# Antibody mutations against a phage coil-containing protein

The target is a coil-containing protein from an unclassified Caudoviricetes virus.

Target sequence: MKRYPATVVDYPKFYYAARRGGGSDIEWIRGQLSRLDRENRAIACEIYEDKYLNLFNQGRYLEAREAANRWLIEFASEYGISKKEMEEVKVSEKTRKRIFEMIERIKSMKPRAKTILELHRESMKGKGRI

Starting antibody Fv, with heavy (HC) and light (LC) chains each numbered sequentially: VH: QVQLVQSGAEVKKPGESVKVSCKASGYNFSAYAIHWVRQAPGQGLEWMGWIFPFNDNTQYNEKFKGRVTITADKSTSTAYMELSSLRSEDTAVYYCARSLPGLQYWGQGTTVTVSS VL: DIQMTQSPSSLSASVGDRVTITCKASQNVYYKLAWYQQKPGKAPKLLISSANRLQSGVPSRFSGSGSGTDFTLTISSLQPEDFATYFCQQYRSNPRTFGQGTKVEIK

In silico complex, binder last:
């Protein structure tokens, strides 16, 4: 089993982009990729690149764009979260962020640095982050 | 046009291993996951795991972890499922299936019988 | 694991009857639910994906509805060739899980 490196690309290196600063598909592609967890994003980027380049290198530019994009939306629909689930995650993340900010404000008002550092060191053993 | 053709029936004894093949044709083998699903006689369907042939990424049902190995050979467009330490309750029909959407294309099934 | 519970486990109906099979998930699976038909000695056949998307070549008398945890497969006018076992399956998370099946018998 191959492992993806820690710096796995967040989007494919090859995709449609219009010349001279015109539009591109990158923002739409990132939207589809955001439905996937990290491992599946890496898979999707690699397969997207392969499909795009295969047709692009044959001079079939319109087909390259269409085939890669069609595959990506199907992949994200099958192995990713739904738009409804994505909306629920965004609301939950916003709530978690507000709670975290409130806790940090309280900590700064009454800090016990030694205790805080000890807890931080213990949590860092397993990466210590959400 | 999409076809999944599986290897033939197997009769095994407890403690042995079985390896079932699934030859795919009619599509880009690397771009779609192959799933393995089994069905004991008179029973329902049980998902065993899947492989993405592009990069050999696998996921297994924890029920089978340690006993199942799923692999793919891109040069022959063939997926494999190997189940080790066989028991009588592993007697079942084993299917491969291609995703997108759902499990759209199925192999014909491979009967594995485990008896003493 | 997400448990899928089908109801009924079996039923007997006449040609032309409307048949309804339900599937309940133990957790929210959103629209990531498929329905399969399996005839004796054959591999399952995908009928419906995404809860309500009818597959190409599947007769229009089949339909699916629901989302979240409660799903329904409906056969609007049962035909003799619909004698089979029907399975729902969630694909929201791994392990993928199937309902226990509903056997439909034609009188």
């Amino acid at each position: 089993m191959k492992r993806y490196p820690a710096t796995v690309v967040d989007y494919p290196k090859f995709y449609y982009a219009a010349r001279r600063g015109g539009g591109s598909d990158i923002e739409w592609i990132r939207g589809q990729l955001s439905r996937l967890d990290r491992e599946n994003r890496a898979i999707a980027c690699e397969i997207y690149e392969d499909k795009y380049l295969n047709l692009f290198n044959q001079g079939r530019y319109l087909e390259a764009r269409e085939a890669a994009n069609r595959w990506l939306i199907e992949f994200a629909s099958e192995y990713g979260i739904s738009k409804k689930e994505m909306e629920e995650v965004k609301v939950s993340e916003k709530t978690r962020k507000r709670i975290f900010e409130m806790i940090e404000r309280i900590k700064s008002m009454k800090p016990r640095a030694k205790t805080i550092l000890e807890l931080h060191r213990e949590s860092m053993k397993g990466k210590g982050r959400i | 046009q999409v076809q999944l053709v599986q290897s033939g029936a197997e009769v095994k004894k407890p403690g042995e291993s079985v390896k079932v093949s699934c030859k795919a044709s009619g599509y880009n083998f690397s771009a779609y996951a192959i799933h393995w699903v089994r069905q004991a006689p008179g029973q329902g369907l049980e998902w065993m795991g899947w492989i993405f042939p592009f990069n050999d990424n696998t996921q297994y049902n924890e029920k089978f972890k340690g006993r199942v190995t799923i692999t793919a050979d891109k040069s022959t467009s063939t997926a494999y499922m190997e189940l080790s330490s066989l028991r009588s309750e592993d007697t079942a029909v084993y299917y491969c299936a291609r995703s997108l959407p759902g499990l759209q294309y199925w192999g014909q099934g491979t009967t594995v019988t485990v008896s003493s | 694991d997400i448990q899928m519970t089908q109801s009924p486990s079996s039923l007997s109906a006449s040609v032309g009857d409307r048949v309804t099979i339900t599937c309940k998930a133990s957790q929210n699976v959103y629209y990531k639910l498929a329905w399969y038909q399996q005839k004796p000695g054959k591999a399952p056949k995908l009928l419906i994906s995404s809860a309500n998307r009818l597959q190409s070549g599947v007769p229009s008398r089949f339909s699916g509805s629901g989302s979240g945890t409660d799903f329904t497969l409906t056969i609007s006018s049962l035909q003799p060739e619909d004698f089979a076992t029907y399975f729902c399956q969630q694909y929201r998370s791994n392990p993928r899980t199937f309902g226990q099946g509903t056997k439909v018998e034609i009188k």

All structures and outcomes here are computed by a model: plausible, but untested by experiment.

## 1. HC Phe54 and LC Tyr91

Mutating HC phenylalanine 54 to asparagine (CDR-H2) and LC tyrosine 91 to leucine (CDR-L3) leaves predicted affinity essentially unchanged. Neither antibody is placed reliably on the target, so the lost rings cannot be tied to any contact. The starting design remains the parent, the best design so far and the base for the next variant.

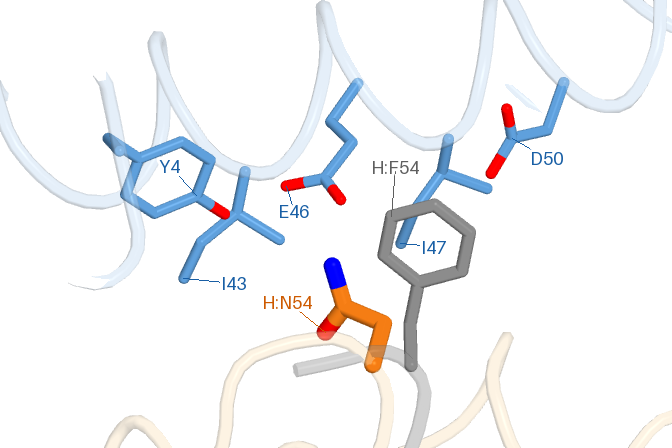
HC phenylalanine 54 to asparagine near target Ile43, Glu46, Ile47 and Asp50, with the old side chain gray, the new one orange and target residues blue. The close-ups each come from a single predicted structure, whose polar contacts are dashed; only those that persist from model to model count as bonds in the text.

## 2. HC Leu100 and LC Arg92

HC leucine 100 to phenylalanine (CDR-H3) with LC arginine 92 to tyrosine (CDR-L3) is predicted to be harmful. The pair adds aromatic bulk and removes a positive charge, but the binding position stays too uncertain to say which matters. Both are dropped.

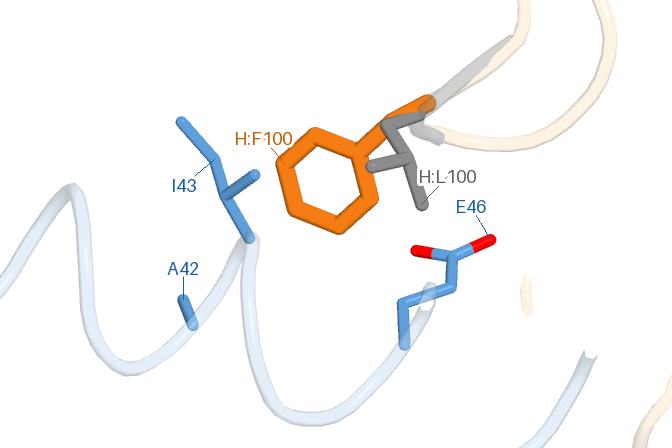
HC leucine 100 to phenylalanine near target Ala42, Ile43 and Glu46, with the old binder laid onto the new pose.

## 3. HC Ala31

With HC alanine 31 to leucine, in CDR-H1, predicted affinity falls. There is still no dependable model of the complex to explain why, and alanine stays.

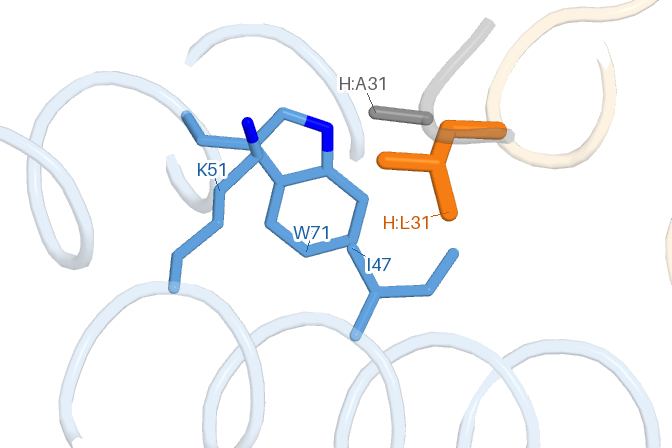
HC alanine 31 to leucine near target Ile47, Lys51 and Trp71.

## 4. HC Gly102

A variant with HC glycine 102 to serine, in CDR-H3, is predicted to bind more tightly and becomes the parent. A defined complex now emerges, with HC Ser102 forming a backbone hydrogen bond to target Glu78. Serine is less flexible than glycine and may steady the loop in a shape that suits this contact.

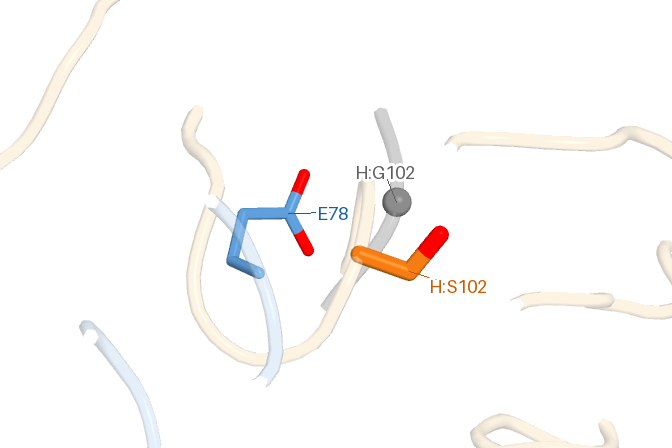
HC glycine 102 to serine beside target Glu78.

## 5. LC Tyr30 and Arg92

When LC tyrosine 30 to glutamine (CDR-L1) joins LC arginine 92 to histidine (CDR-L3), predicted affinity falls sharply. In the parent, LC Tyr30 lies against target Lys84, Glu85 and Glu88, hydrogen bonding to the last, while LC Arg92 forms a salt bridge with Glu85. Glutamine lacks the ring and histidine is mostly uncharged, so either could weaken the hold on this helix. The variant has no reliable placement and is discarded.

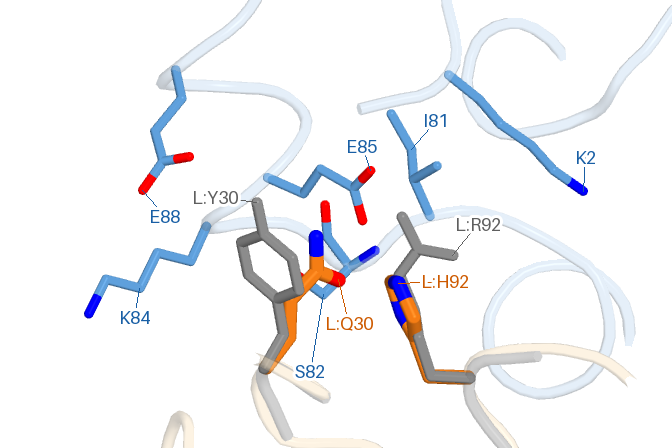
LC tyrosine 30 to glutamine and arginine 92 to histidine, laid onto the parent's pose near target Lys84, Glu85 and Glu88.

## 6. HC Asn55 and Leu100

HC asparagine 55 to phenylalanine (CDR-H2) plus HC leucine 100 to valine (CDR-H3) is predicted to be very harmful. In the parent, HC Asn55 rests on target Ile43, and HC Leu100 nestles among target Trp71, Glu74, Phe75 and Glu78. Valine may be too short for that patch, or phenylalanine may fit poorly at 55. The variant's docking is uncertain, and neither is kept.

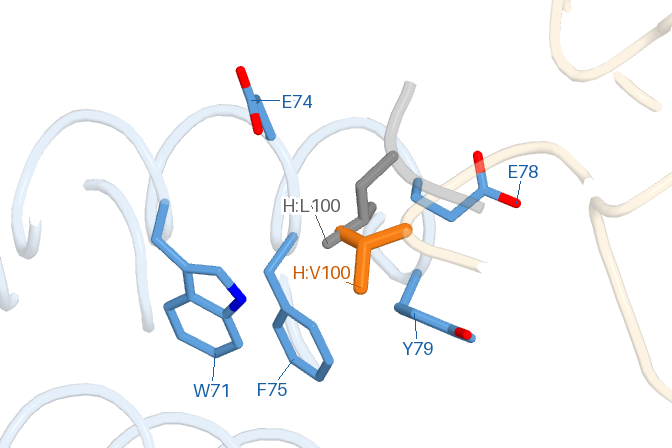
HC leucine 100 to valine near target Trp71, Glu74, Phe75, Glu78 and Tyr79.

## 7. LC Arg96

LC arginine 96 to tyrosine, in CDR-L3, gives a variant predicted to bind much more weakly. The arginine forms a salt bridge with target Glu78, which neutral tyrosine cannot replace, and the complex loses its definition. Because this mutation comes alone, it argues strongly for the charge pair. Arginine stays.

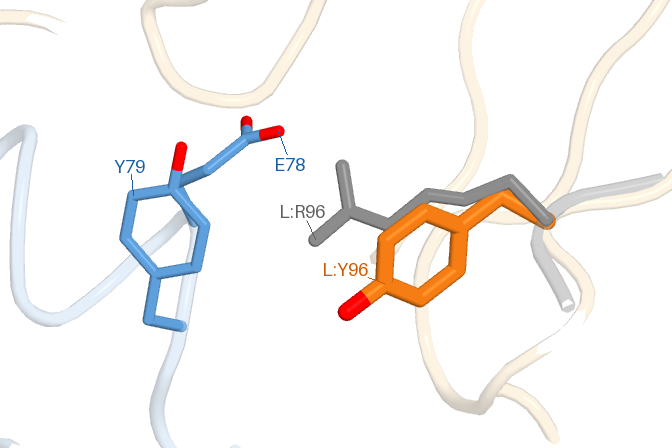
LC arginine 96 to tyrosine, laid onto the parent's pose near target Glu78 and Tyr79.

## 8. HC Tyr32

Predicted affinity falls with HC tyrosine 32 to valine, in CDR-H1. The tyrosine leans on target Trp71, and a short, branched side chain probably cannot reproduce that contact. The variant finds no settled position and is set aside.

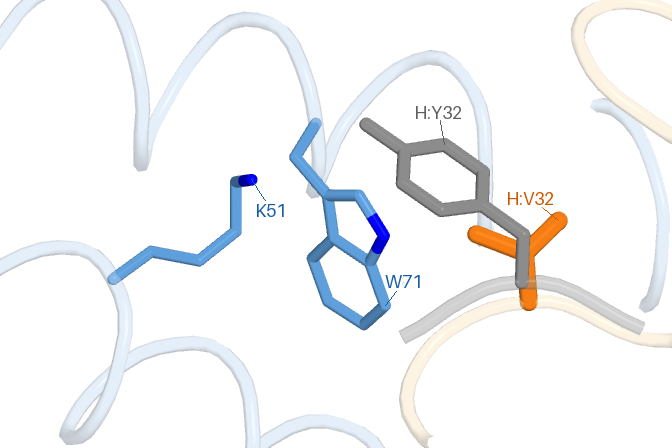
HC tyrosine 32 to valine, laid onto the parent's pose near target Lys51 and Trp71.

## 9. HC Tyr32 and Asn57

Combining HC tyrosine 32 to phenylalanine (CDR-H1) with HC asparagine 57 to phenylalanine (CDR-H2) makes predicted affinity fall steeply. The first keeps a ring that could meet target Trp71 but removes its hydroxyl. The second adds bulk where asparagine only grazes target Glu39, Asn40 and Ile43. Either could explain why the variant no longer docks convincingly, and the parent is unchanged.

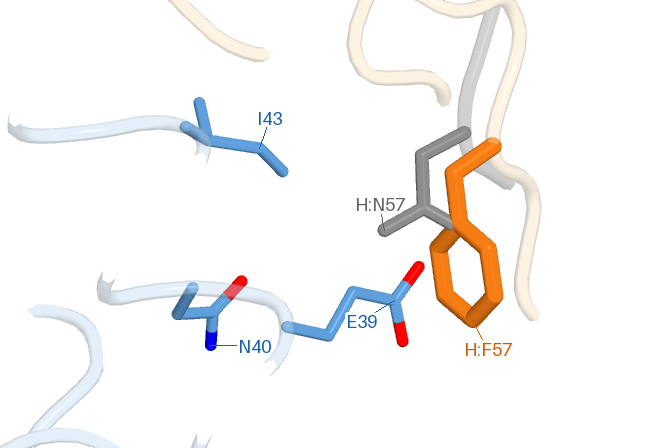
HC asparagine 57 to phenylalanine, laid onto the parent's pose near target Glu39, Asn40 and Ile43.

## 10. HC Asn55 and Leu100

With HC asparagine 55 to arginine and HC leucine 100 to methionine, predicted affinity rises, and this variant becomes the parent. HC Arg55 trades contact with target Ile43 for a salt bridge to Glu46. The flexible HC Met100 keeps leucine's contacts and also reaches target Tyr79. Elsewhere, HC Phe52 gains contact with Tyr79 and HC Phe54 with target Asp50, while HC His35 loses its hydrogen bond to Tyr79. Charge pairing and fuller packing could both contribute.

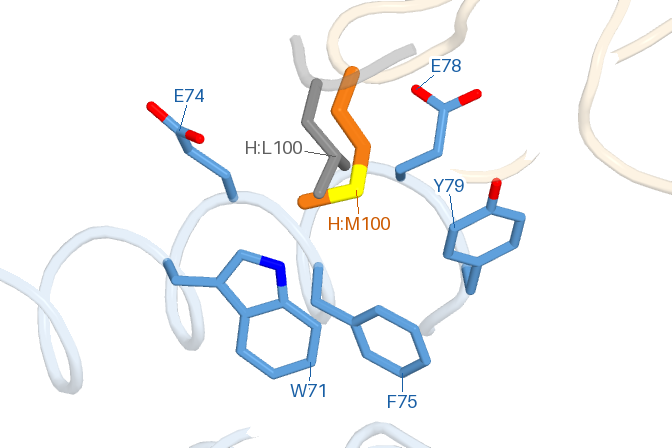
HC leucine 100 to methionine among target Trp71, Glu74, Phe75, Glu78 and Tyr79.

## 11. HC Tyr32 and Arg55

HC tyrosine 32 to tryptophan together with HC arginine 55 to histidine is predicted to be strongly harmful. The larger ring may crowd target Trp71, and histidine has neither the reach nor the dependable charge of the arginine that pairs with target Glu46. The placement becomes unreliable, and both mutations are dropped.

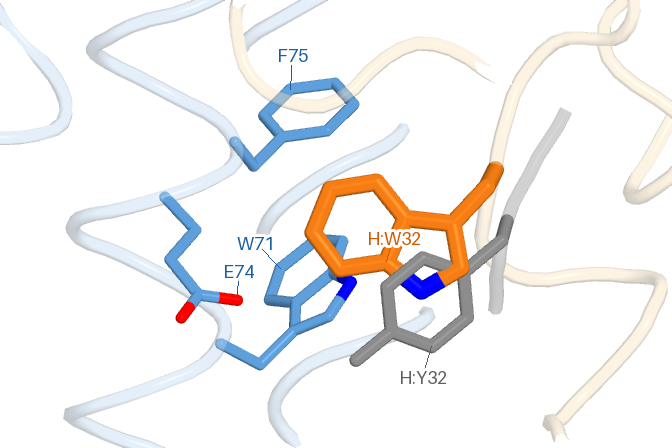
HC tyrosine 32 to tryptophan near target Trp71, Glu74 and Phe75.

## 12. HC Pro101 and Ser102

A variant carrying HC proline 101 to glutamate and HC serine 102 to threonine, both in CDR-H3, is predicted to bind far more weakly. Proline brushes target Glu78; glutamate brushes Ser77 and Glu78, bringing like charges close. Threonine loses serine's backbone hydrogen bond and makes only glancing contact with Glu78. Repulsion, a changed loop shape or both may be responsible. The parent stands.

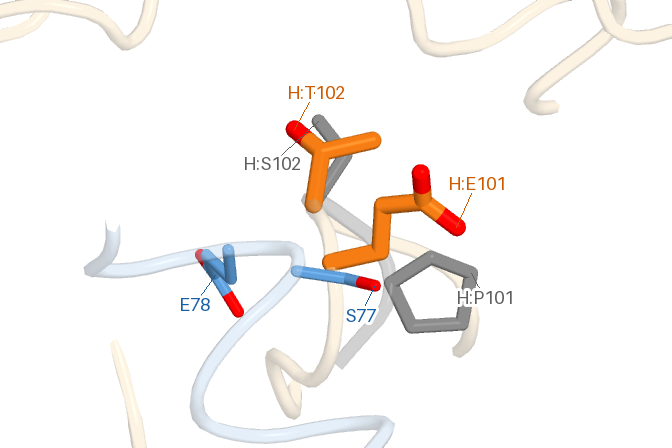
HC proline 101 to glutamate and serine 102 to threonine beside target Ser77 and Glu78.

## 13. HC Asn28 and Phe52

HC asparagine 28 to serine (CDR-H1) with HC phenylalanine 52 to methionine (CDR-H2) is predicted to be helpful, and both pass into the new parent. HC position 28 only skims target Lys51, before and after. HC Met52 keeps phenylalanine's contact with target Ile47 but gives up Phe75 and Tyr79. These contacts do not explain the gain.

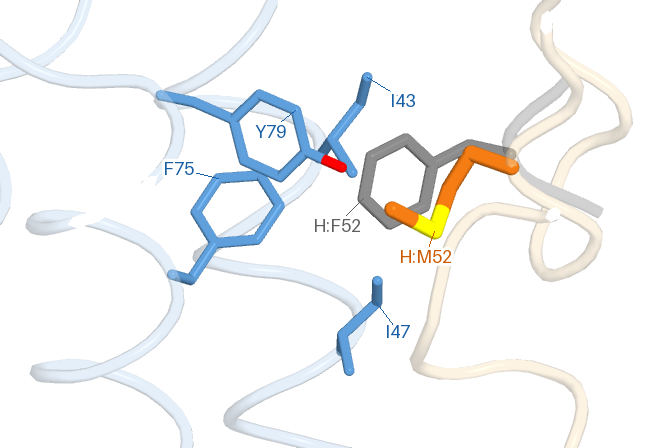
HC phenylalanine 52 to methionine near target Ile43, Ile47, Phe75 and Tyr79.

## 14. HC Ser30

HC serine 30 to threonine, in CDR-H1, is predicted to be harmless but brings no gain. Either residue makes only marginal contact with target Ile47, so the extra methyl group probably matters little. The variant also regains the hydrogen bond from LC Tyr30 to target Glu88, without evident benefit. Serine stays.

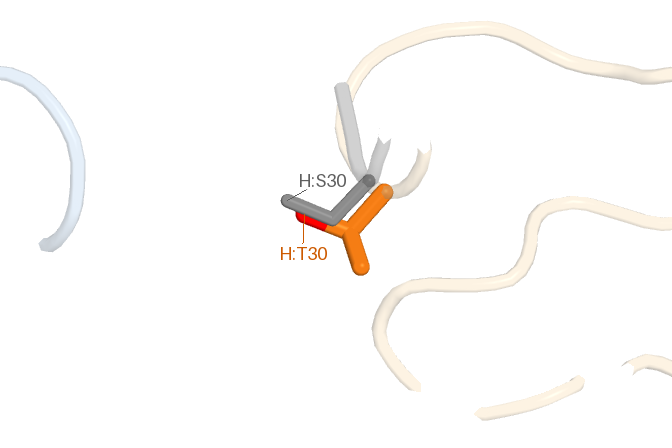
HC serine 30 to threonine, with no target residue close enough to be drawn.

## 15. HC Trp50

Predicted affinity rises with HC tryptophan 50 to histidine, in CDR-H2, giving a new parent. Neither residue touches the target consistently, so the effect appears indirect. HC Tyr32 gains a hydrogen bond to target Glu74, while HC Met52 leaves target Ile47. The smaller ring may let neighboring loops settle differently.

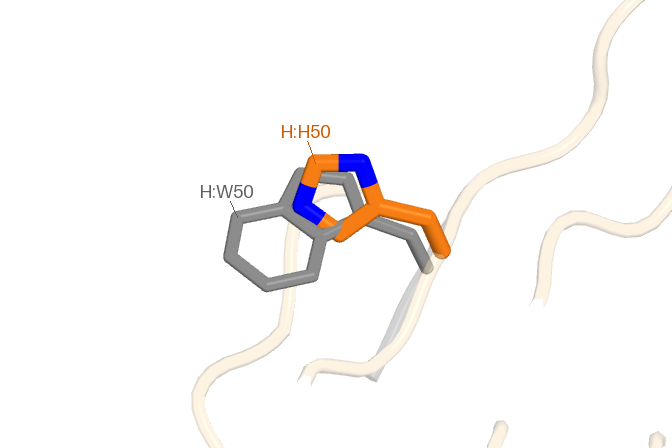
HC tryptophan 50 to histidine, with no target residue near enough to be shown.

## 16. HC Met100 and Pro101

HC methionine 100 to leucine with HC proline 101 to lysine yields a variant predicted to bind more weakly. Lysine turns proline's light touch on target Glu78 into a backbone hydrogen bond. However, leucine loses target Trp71, and the hydrogen bonds from HC Tyr32 to target Glu74 and from HC Ser99 to target Tyr79 disappear. Leucine reached Trp71 in an earlier parent, so removing proline may have reshaped the loop. The variant is not kept.

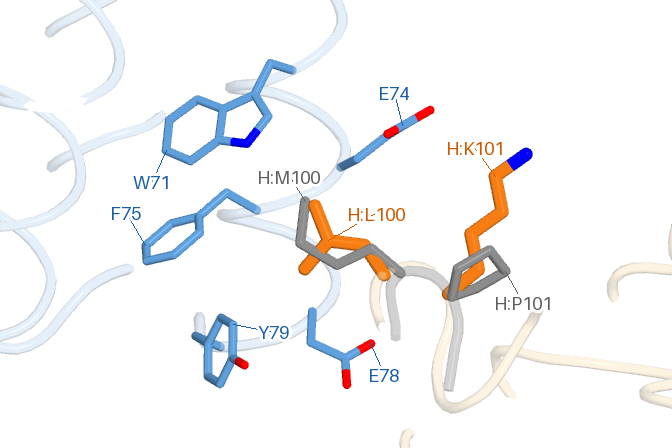
HC methionine 100 to leucine and proline 101 to lysine near target Trp71, Glu74, Phe75, Glu78 and Tyr79.

## What the target wants

The best design is variant 15, which carries HC Ser28, His50, Met52, Arg55, Met100 and Ser102. It is predicted to bind far more tightly than the start, with moderate confidence in the interface.

Final sequence: VH: QVQLVQSGAEVKKPGESVKVSCKASGYSFSAYAIHWVRQAPGQGLEWMGHIMPFRDNTQYNEKFKGRVTITADKSTSTAYMELSSLRSEDTAVYYCARSMPSLQYWGQGTTVTVSS VL: DIQMTQSPSSLSASVGDRVTITCKASQNVYYKLAWYQQKPGKAPKLLISSANRLQSGVPSRFSGSGSGTDFTLTISSLQPEDFATYFCQQYRSNPRTFGQGTKVEIK

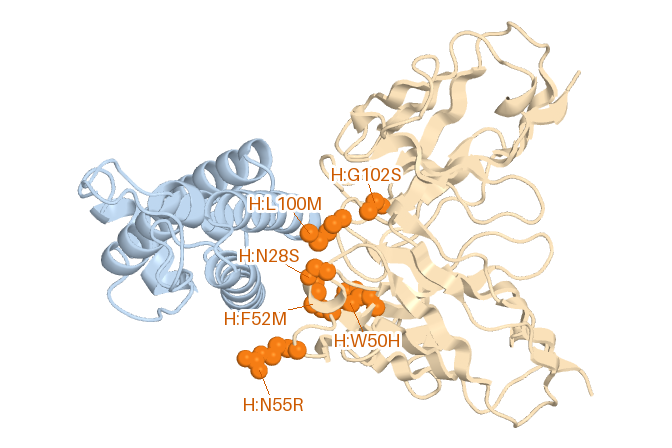
The final complex, with the target pale blue, the binder pale orange and side chains that differ from the start as orange spheres.

The predictions favor positive charges opposite the target's helical glutamates: LC Arg96 for Glu78, LC Arg92 for Glu85 and HC Arg55 for Glu46. Only the first is tested by a lone mutation.

For the target's aromatic patch, they favor flexible hydrophobic side chains, with HC Met100 spanning Trp71, Phe75 and Tyr79 and HC Met52 meeting Phe75. HC Ala31 and Tyr32 cover Trp71, and the tyrosine's hydroxyl can pair with target Glu74. In CDR-H3, HC Ser99 hydrogen bonds to target Tyr79, and serine suits HC position 102 better than glycine. Behind the interface, histidine is preferred to tryptophan at HC position 50.

Rings line the rest of the site: HC Phe54 against target Glu46, Ile47 and Asp50, and LC Tyr30, Tyr31 and Tyr91 against Glu85, Lys84 and Glu78, respectively. LC Lys32 hydrogen bonds to the target backbone at Ser77, Glu78 and Gly80.

The predictions disfavor removing the arginines' charges, putting leucine at HC position 31 or replacing HC Tyr32. On the evidence of paired mutations alone, they also caution against replacing HC Pro101, especially with an acid beside target Glu78, and against valine or phenylalanine at HC position 100.